# Side-chain substitutions in a minibinder against an FCP1 homology domain

A proline, set in a loop just after a tyrosine and a leucine, was the landmark of this site on an FCP1 homology domain-containing protein from Gammaproteobacteria. The binding effects and structures described here all came from computation, and none was measured in a laboratory.

Target sequence: MGPLPSIHVVLFLDFDGVVHKCQNESFERMHLIERLLDASPSMFIVISSSWRECGSITYLKSLFRSPYRDRVIGATPSLYLPSGSIGVRAAECEDFVTRHKVKAFICLDDDATLFPPEYPHLFRTDYYTGVNEKDLTDLIARYNVLMTRFY

Starting minibinder: MSEKAKKIIEDYKDEFIEFFKKYVDEDDDNELIFFFKKDGFIFRILLERDGDGEITLFYEVVR

Predicted starting complex, target first:
């Protein structure tokens, strides 16, 4: 992966319960992520979904329409962690953050059990609907707050 | 930082360092971050390998 732009907000993107309802694999909500990228010019996507374990980055990028593929810049690692560890997805995202010197990020995910309690970076979707129009509005607002705070 | 939180980390430090040595290949990576829950505390643990191969544990209580 090449270096991040100096001005960025990383979106750690889960798929199931986010880009589609439950695990239905329709990607019916992906258009909202694409609209988020349109409204958030310094946002870049890192795939945090379990789908990254079975598909190449080329395949994962192909799930986006062509103009958005260059906004997908990587995927989090799958970590093996000591006994007593909690919040494995937070740890996987923070590994990427530290390694790539990410200044600002959002974890978009439906499953709070994969994160420490009250994790400040988690934007939680409803598993049964996936991301919706209200979430899109709130995500754009959070992006703008992060842009002001860090840049 | 409470003395109880410090004692927990002292008790687990060698185990975490040995885990790091066993499962984090220096050719692949020089750090490991994780969240650890014990006795009502939540810790953010960072293990780092320096240029000399020495492993240091840093932590903060995040609850």

The binder had 63 residues, so every residue numbered above that belongs to the target. The binder's first helix lay against Tyr80, Leu81 and Pro82. Its first strand made backbone hydrogen bonds with Gly84 and Ile86 and ran alongside the target helix carrying Ala90 to Arg99. Each variant was compared with its parent, the best design up to that point.

## Variant 1

Changing glutamate 31 to leucine and lysine 37 to glutamine was predicted to favour binding. On the first strand, Glu31 had packed on Thr98 with its negative charge close to Asp95. Leu31 removed that likely repulsion, rested against Thr98 and Arg99, and hydrogen-bonded to Arg99 through its backbone. Gln37 kept the lysine's contacts with Gly84 and Ile86. Position 31 seemed the likelier source of the gain, though it was not tested alone. This variant became the parent.

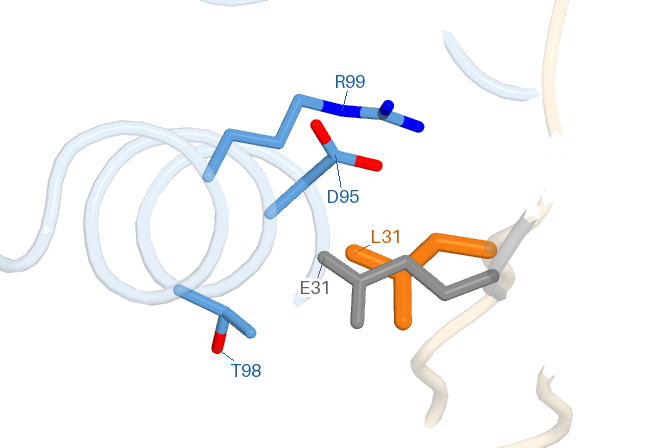
Glutamate 31 to leucine beside Asp95, Thr98 and Arg99, with the old side chain gray, the new one orange and target residues blue. Each close-up shows one of several predicted models, with close polar atoms joined by dashes; only those that persist from model to model count as bonds in the text.

## Variant 2

With tyrosine 23 to glutamate and aspartate 29 to valine, modelled affinity fell below the parent's. The helix residue Tyr23 had leaned on Tyr80, which glutamate only grazed. In the following loop, valine could not replace Asp29's salt bridge to Arg99. Either loss could have mattered, and the parent stayed.

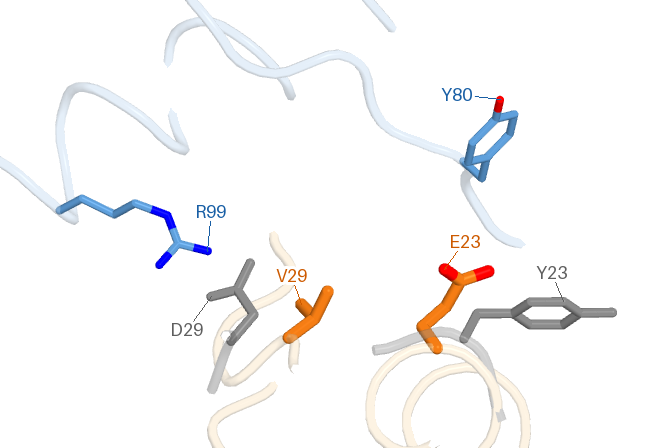
Tyrosine 23 to glutamate and aspartate 29 to valine, with Tyr80 and Arg99.

## Variant 3

The binder bearing phenylalanine 35 to leucine and arginine 63 to serine was expected to stick far worse than the parent. From the first strand, Phe35 had reached Ile86, Ala90, Ala91, Glu94 and Pro116. Leucine kept the backbone bond to Ile86 but packed only on Pro116, and nearby Leu31 and Ile33 lost Thr98 and Glu94, respectively. The terminal Arg63 had merely brushed Pro117, so an underfilled pocket was the more plausible cause.

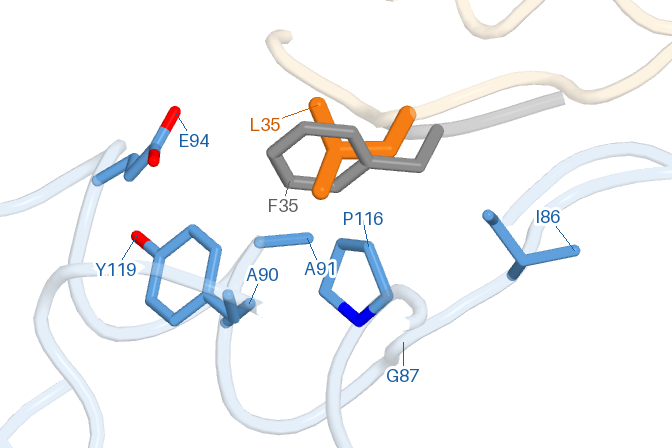
Phenylalanine 35 to leucine among Ile86, Ala90, Ala91, Glu94 and Pro116.

## Variant 4

According to the model, aspartate 25 to glutamate with phenylalanine 36 to tryptophan likely enhanced binding. Helix position 25 had no steady target contact either way. On the strand, Trp36 still lay on Gly84, and its ring NH offered what phenylalanine lacked, a donor for a new hydrogen bond to the Ser83 backbone. Asp29 also ceased to sit near Asp95. Either effect may have helped, and this variant became the parent.

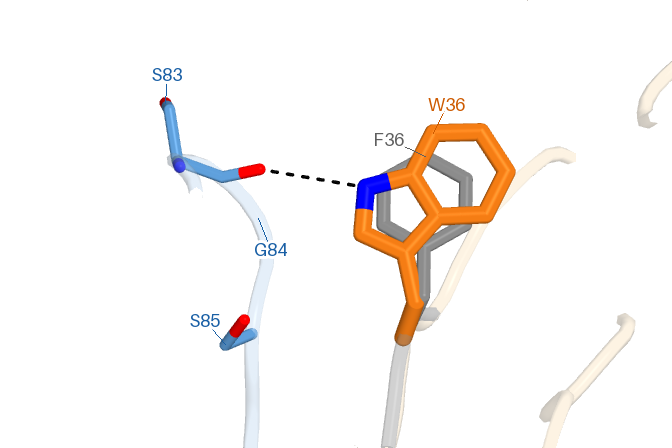
Phenylalanine 36 to tryptophan beside Ser83, Gly84 and Ser85.

## Variant 5

Under phenylalanine 16 to serine and leucine 31 to tyrosine, the computed interaction was disfavoured. Small, polar serine gave up the contact that Phe16 had made from the helix to Pro82. Tyr31 held Thr98 but lost Arg99. Phe35 also slipped off Ala91, and Asp29 returned to the vicinity of Asp95, leaving several possible causes.

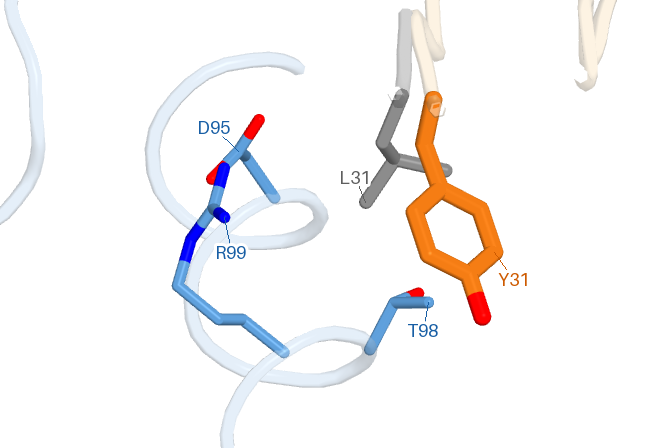
Leucine 31 to tyrosine near Asp95, Thr98 and Arg99.

## Variant 6

Phenylalanine 19 to asparagine, paired with aspartate 29 to threonine, lowered predicted affinity. The helix residue Phe19 had covered Tyr80, Leu81 and Pro82, whereas asparagine made no lasting contact. Thr29 traded the Arg99 salt bridge for a hydrogen bond, and Asn30 added another to that arginine. These apparently did not make up for what was lost.

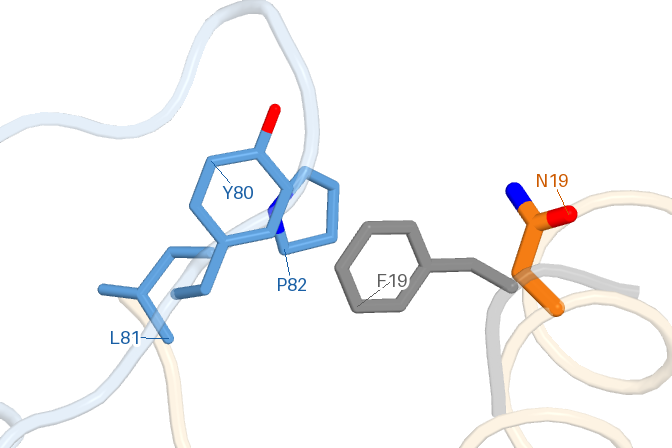
Phenylalanine 19 to asparagine opposite Tyr80, Leu81 and Pro82.

## Variant 7

A binder carrying leucine 32 to phenylalanine and phenylalanine 35 to tryptophan was modelled as sticking less well than the parent. Both strand residues gained contact: Phe32 settled on Leu81 and Pro82, which leucine had only skimmed, and Trp35 kept the old contacts while reaching Tyr119. However, Leu31 lost Arg99 and Ile33 lost Thr98, so the added bulk may have shifted the strand.

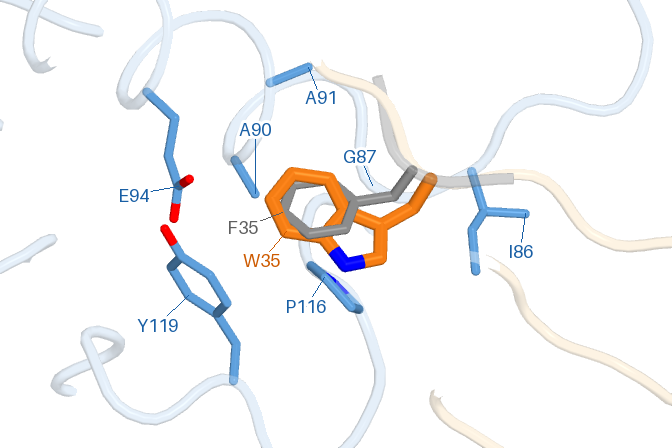
Phenylalanine 35 to tryptophan with Ile86, Ala90, Glu94, Pro116 and Tyr119.

## Variant 8

The predictions suggested that phenylalanine 19 to glycine with phenylalanine 35 to tryptophan diminished binding. Trp35 again extended to Tyr119. Glycine, with no side chain, abandoned the Tyr80 to Pro82 patch and may also have loosened the binder's helix. Tryptophan's own effect at position 35 remained unresolved.

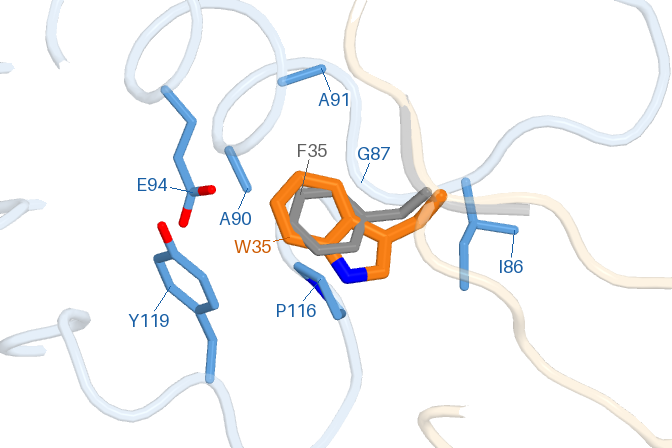
Phenylalanine 35 to tryptophan amid Ile86, Ala91, Pro116 and Tyr119.

## Variant 9

With phenylalanine 19 to leucine and aspartate 29 to glutamate, binding was predicted to be less favourable. Glu29 preserved the Arg99 salt bridge, and Tyr23 gained a hydrogen bond to the Tyr80 backbone. Leu19, however, retained only Pro82, which suggested that a hydrophobic side chain also needed breadth to cover this patch.

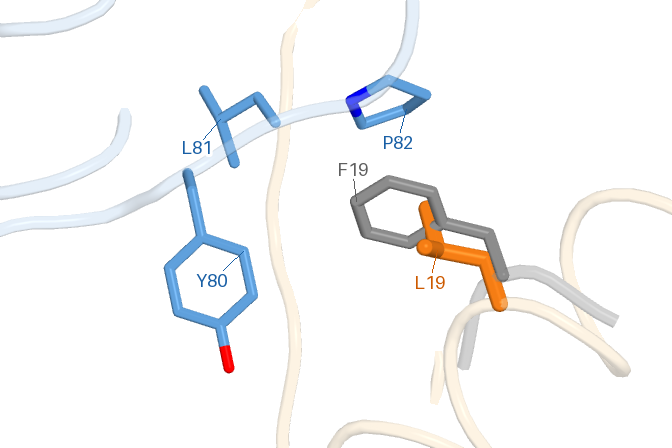
Phenylalanine 19 to leucine facing Tyr80, Leu81 and Pro82.

## Variant 10

Leucine 31 to asparagine plus isoleucine 33 to phenylalanine cut computed affinity sharply. Asn31 let go of Thr98 and Arg99. Farther along the strand, Ile33 had packed on Glu94 and Thr98, while Phe33 took Ala91 and Glu94. Phe35 lost those same residues, as though the new ring had displaced it, and Asp29 again approached Asp95.

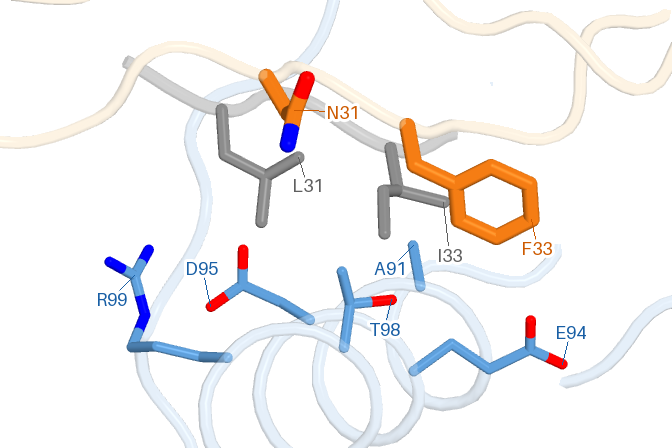
Isoleucine 33 to phenylalanine and leucine 31 to asparagine along Ala91, Glu94, Thr98 and Arg99.

## Variant 11

The binder with phenylalanine 19 to tyrosine and phenylalanine 35 to methionine was expected to hold on far more weakly. Tyr19 hydrogen-bonded to the backbone of Tyr80 and Leu81 and still covered Leu81 and Pro82, but neither it nor Tyr23 packed on Tyr80 any longer. Met35 kept Ile86 and Pro116 while losing Ala90, Ala91 and Glu94. As with leucine there, a side chain without a ring seemed unable to span the pocket.

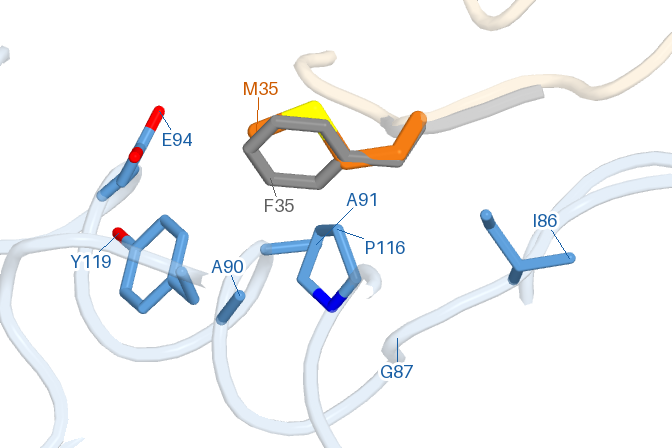
Phenylalanine 35 to methionine with Ile86, Ala90, Ala91, Glu94 and Pro116.

## Variant 12

In the model, phenylalanine 19 to leucine and tyrosine 23 to valine together likely weakened binding. Leu19 again reached only Pro82, and Val23 had no steady contact. Both original rings had rested on Tyr80, so uncovering that tyrosine was a reasonable explanation.

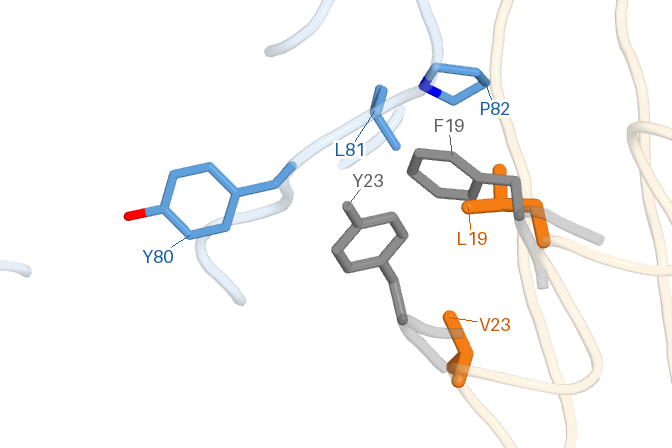
Phenylalanine 19 to leucine and tyrosine 23 to valine opposite Tyr80, Leu81 and Pro82.

## Variant 13

Under phenylalanine 19 to methionine and tryptophan 36 to serine, the predicted interaction was strongly disfavoured. The substitutions removed the ring covering Tyr80 to Pro82 and the ring engaging Ser83 and Gly84. The model could not place this binder reliably, so no new contacts were available to explain the drop.

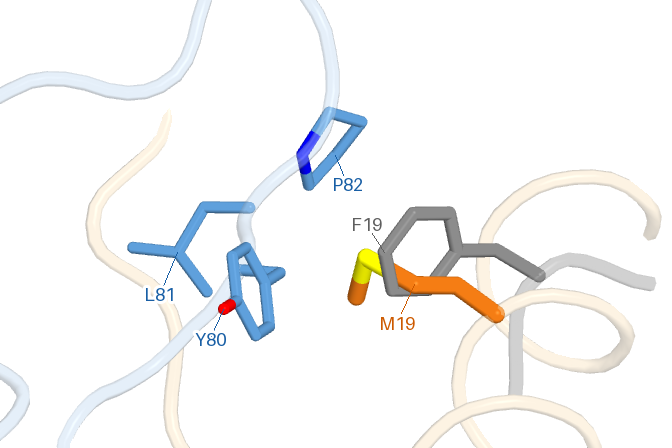
Phenylalanine 19 to methionine with Tyr80, Leu81 and Pro82.

## Variant 14

Isoleucine 33 to tyrosine with phenylalanine 34 to tryptophan brought a large fall in modelled affinity. Tyr33 gained a hydrogen bond to Glu94, and its strand neighbour Trp34 added Ser85 to the existing Leu81 and Pro82 contacts. Yet positions 31 and 33 both lost Thr98. As in variant 10, a ring at 33 may have fitted poorly against the target helix.

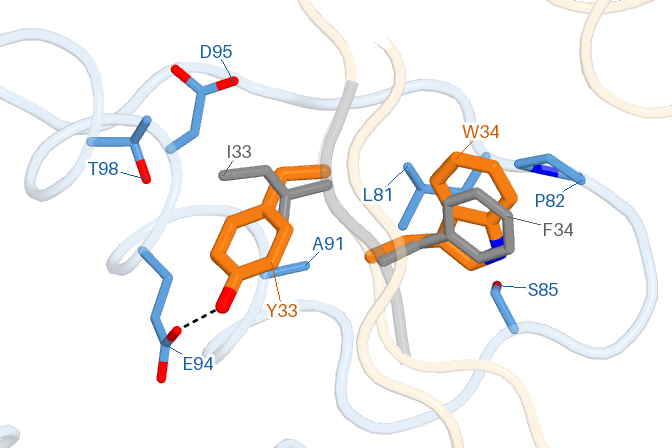
Isoleucine 33 to tyrosine and phenylalanine 34 to tryptophan with Leu81, Pro82, Ser85, Glu94 and Thr98.

## Variant 15

The binder bearing leucine 31 to lysine and isoleucine 42 to valine was predicted to stick worse than the parent. Lys31 lost Thr98 and Arg99, perhaps repelled by the arginine, and formed no salt bridge with Asp95. On the second strand, the shorter Val42 kept Ile86 but no longer reached Pro117.

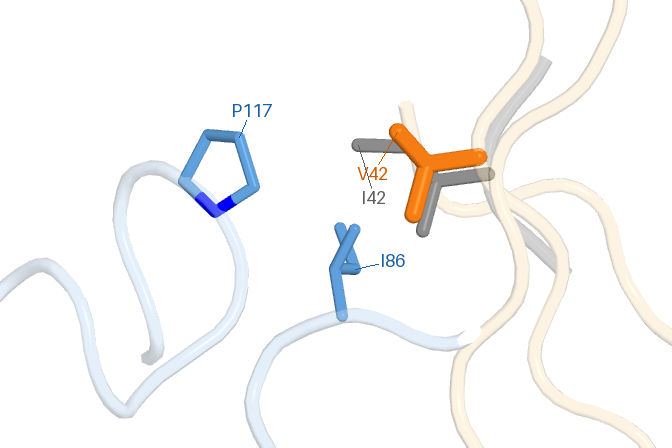
Isoleucine 42 to valine beside Ile86 and Pro117.

## Variant 16

From what the model showed, phenylalanine 19 to histidine with aspartate 52 to asparagine likely reduced binding. His19 kept Tyr80, Leu81 and Pro82 and added a hydrogen bond to the Tyr80 backbone. Loop position 52 stayed out of steady contact. The contacts did not explain this result, though burying a more polar ring may have carried a cost.

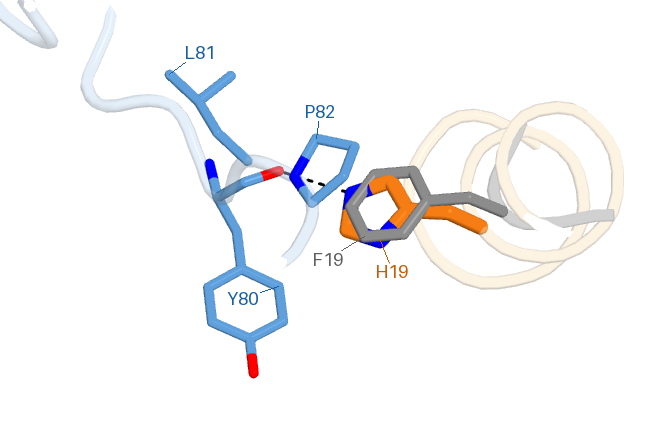
Phenylalanine 19 to histidine against Tyr80, Leu81 and Pro82.

## The final design and the target's preferences

Variant 4 was the best overall, carrying Glu25, Leu31, Trp36 and Gln37. It was predicted to bind better than the start, with a confidently modelled interface.

Final sequence: MSEKAKKIIEDYKDEFIEFFKKYVEEDDDNLLIFFWQKDGFIFRILLERDGDGEITLFYEVVR

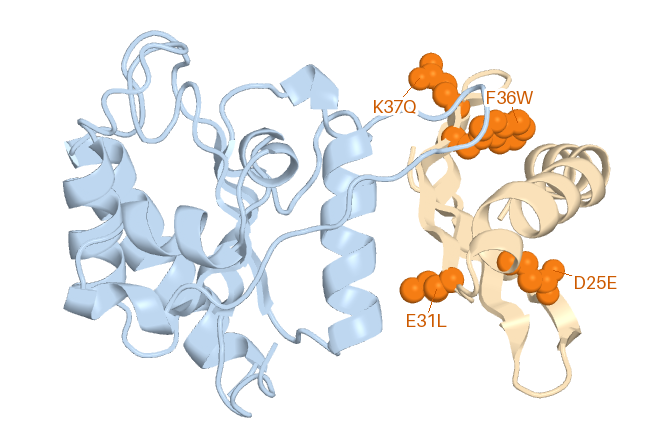
The final complex, with the target pale blue, the binder pale orange and side chains that differ from the start as orange spheres.

Because substitutions came in pairs, individual preferences were inferences. The predictions favoured aromatic cover over the target's Tyr80 to Pro82 patch, supplied by the binder's Phe16, Phe19, Tyr23 and Phe34. They also favoured Phe35 spanning the pocket between Ile86, the target helix and Pro116, and Trp36 bonding to Ser83, on a strand paired with Gly84 and Ile86.

Medium-sized aliphatic side chains suited the rest: Leu31 and Ile33 around Thr98, and Ile42 at Ile86 and Pro117. The salt bridges from Asp29 to Arg99 and Arg44 to Glu94 remained, although Arg44 was never varied. The predictions argued against a negative charge near Asp95, smaller or more polar residues at 19, non-aromatic ones at 35, and rings at 33. Extra hydrogen bonds did not rescue variants that gave up the existing packing.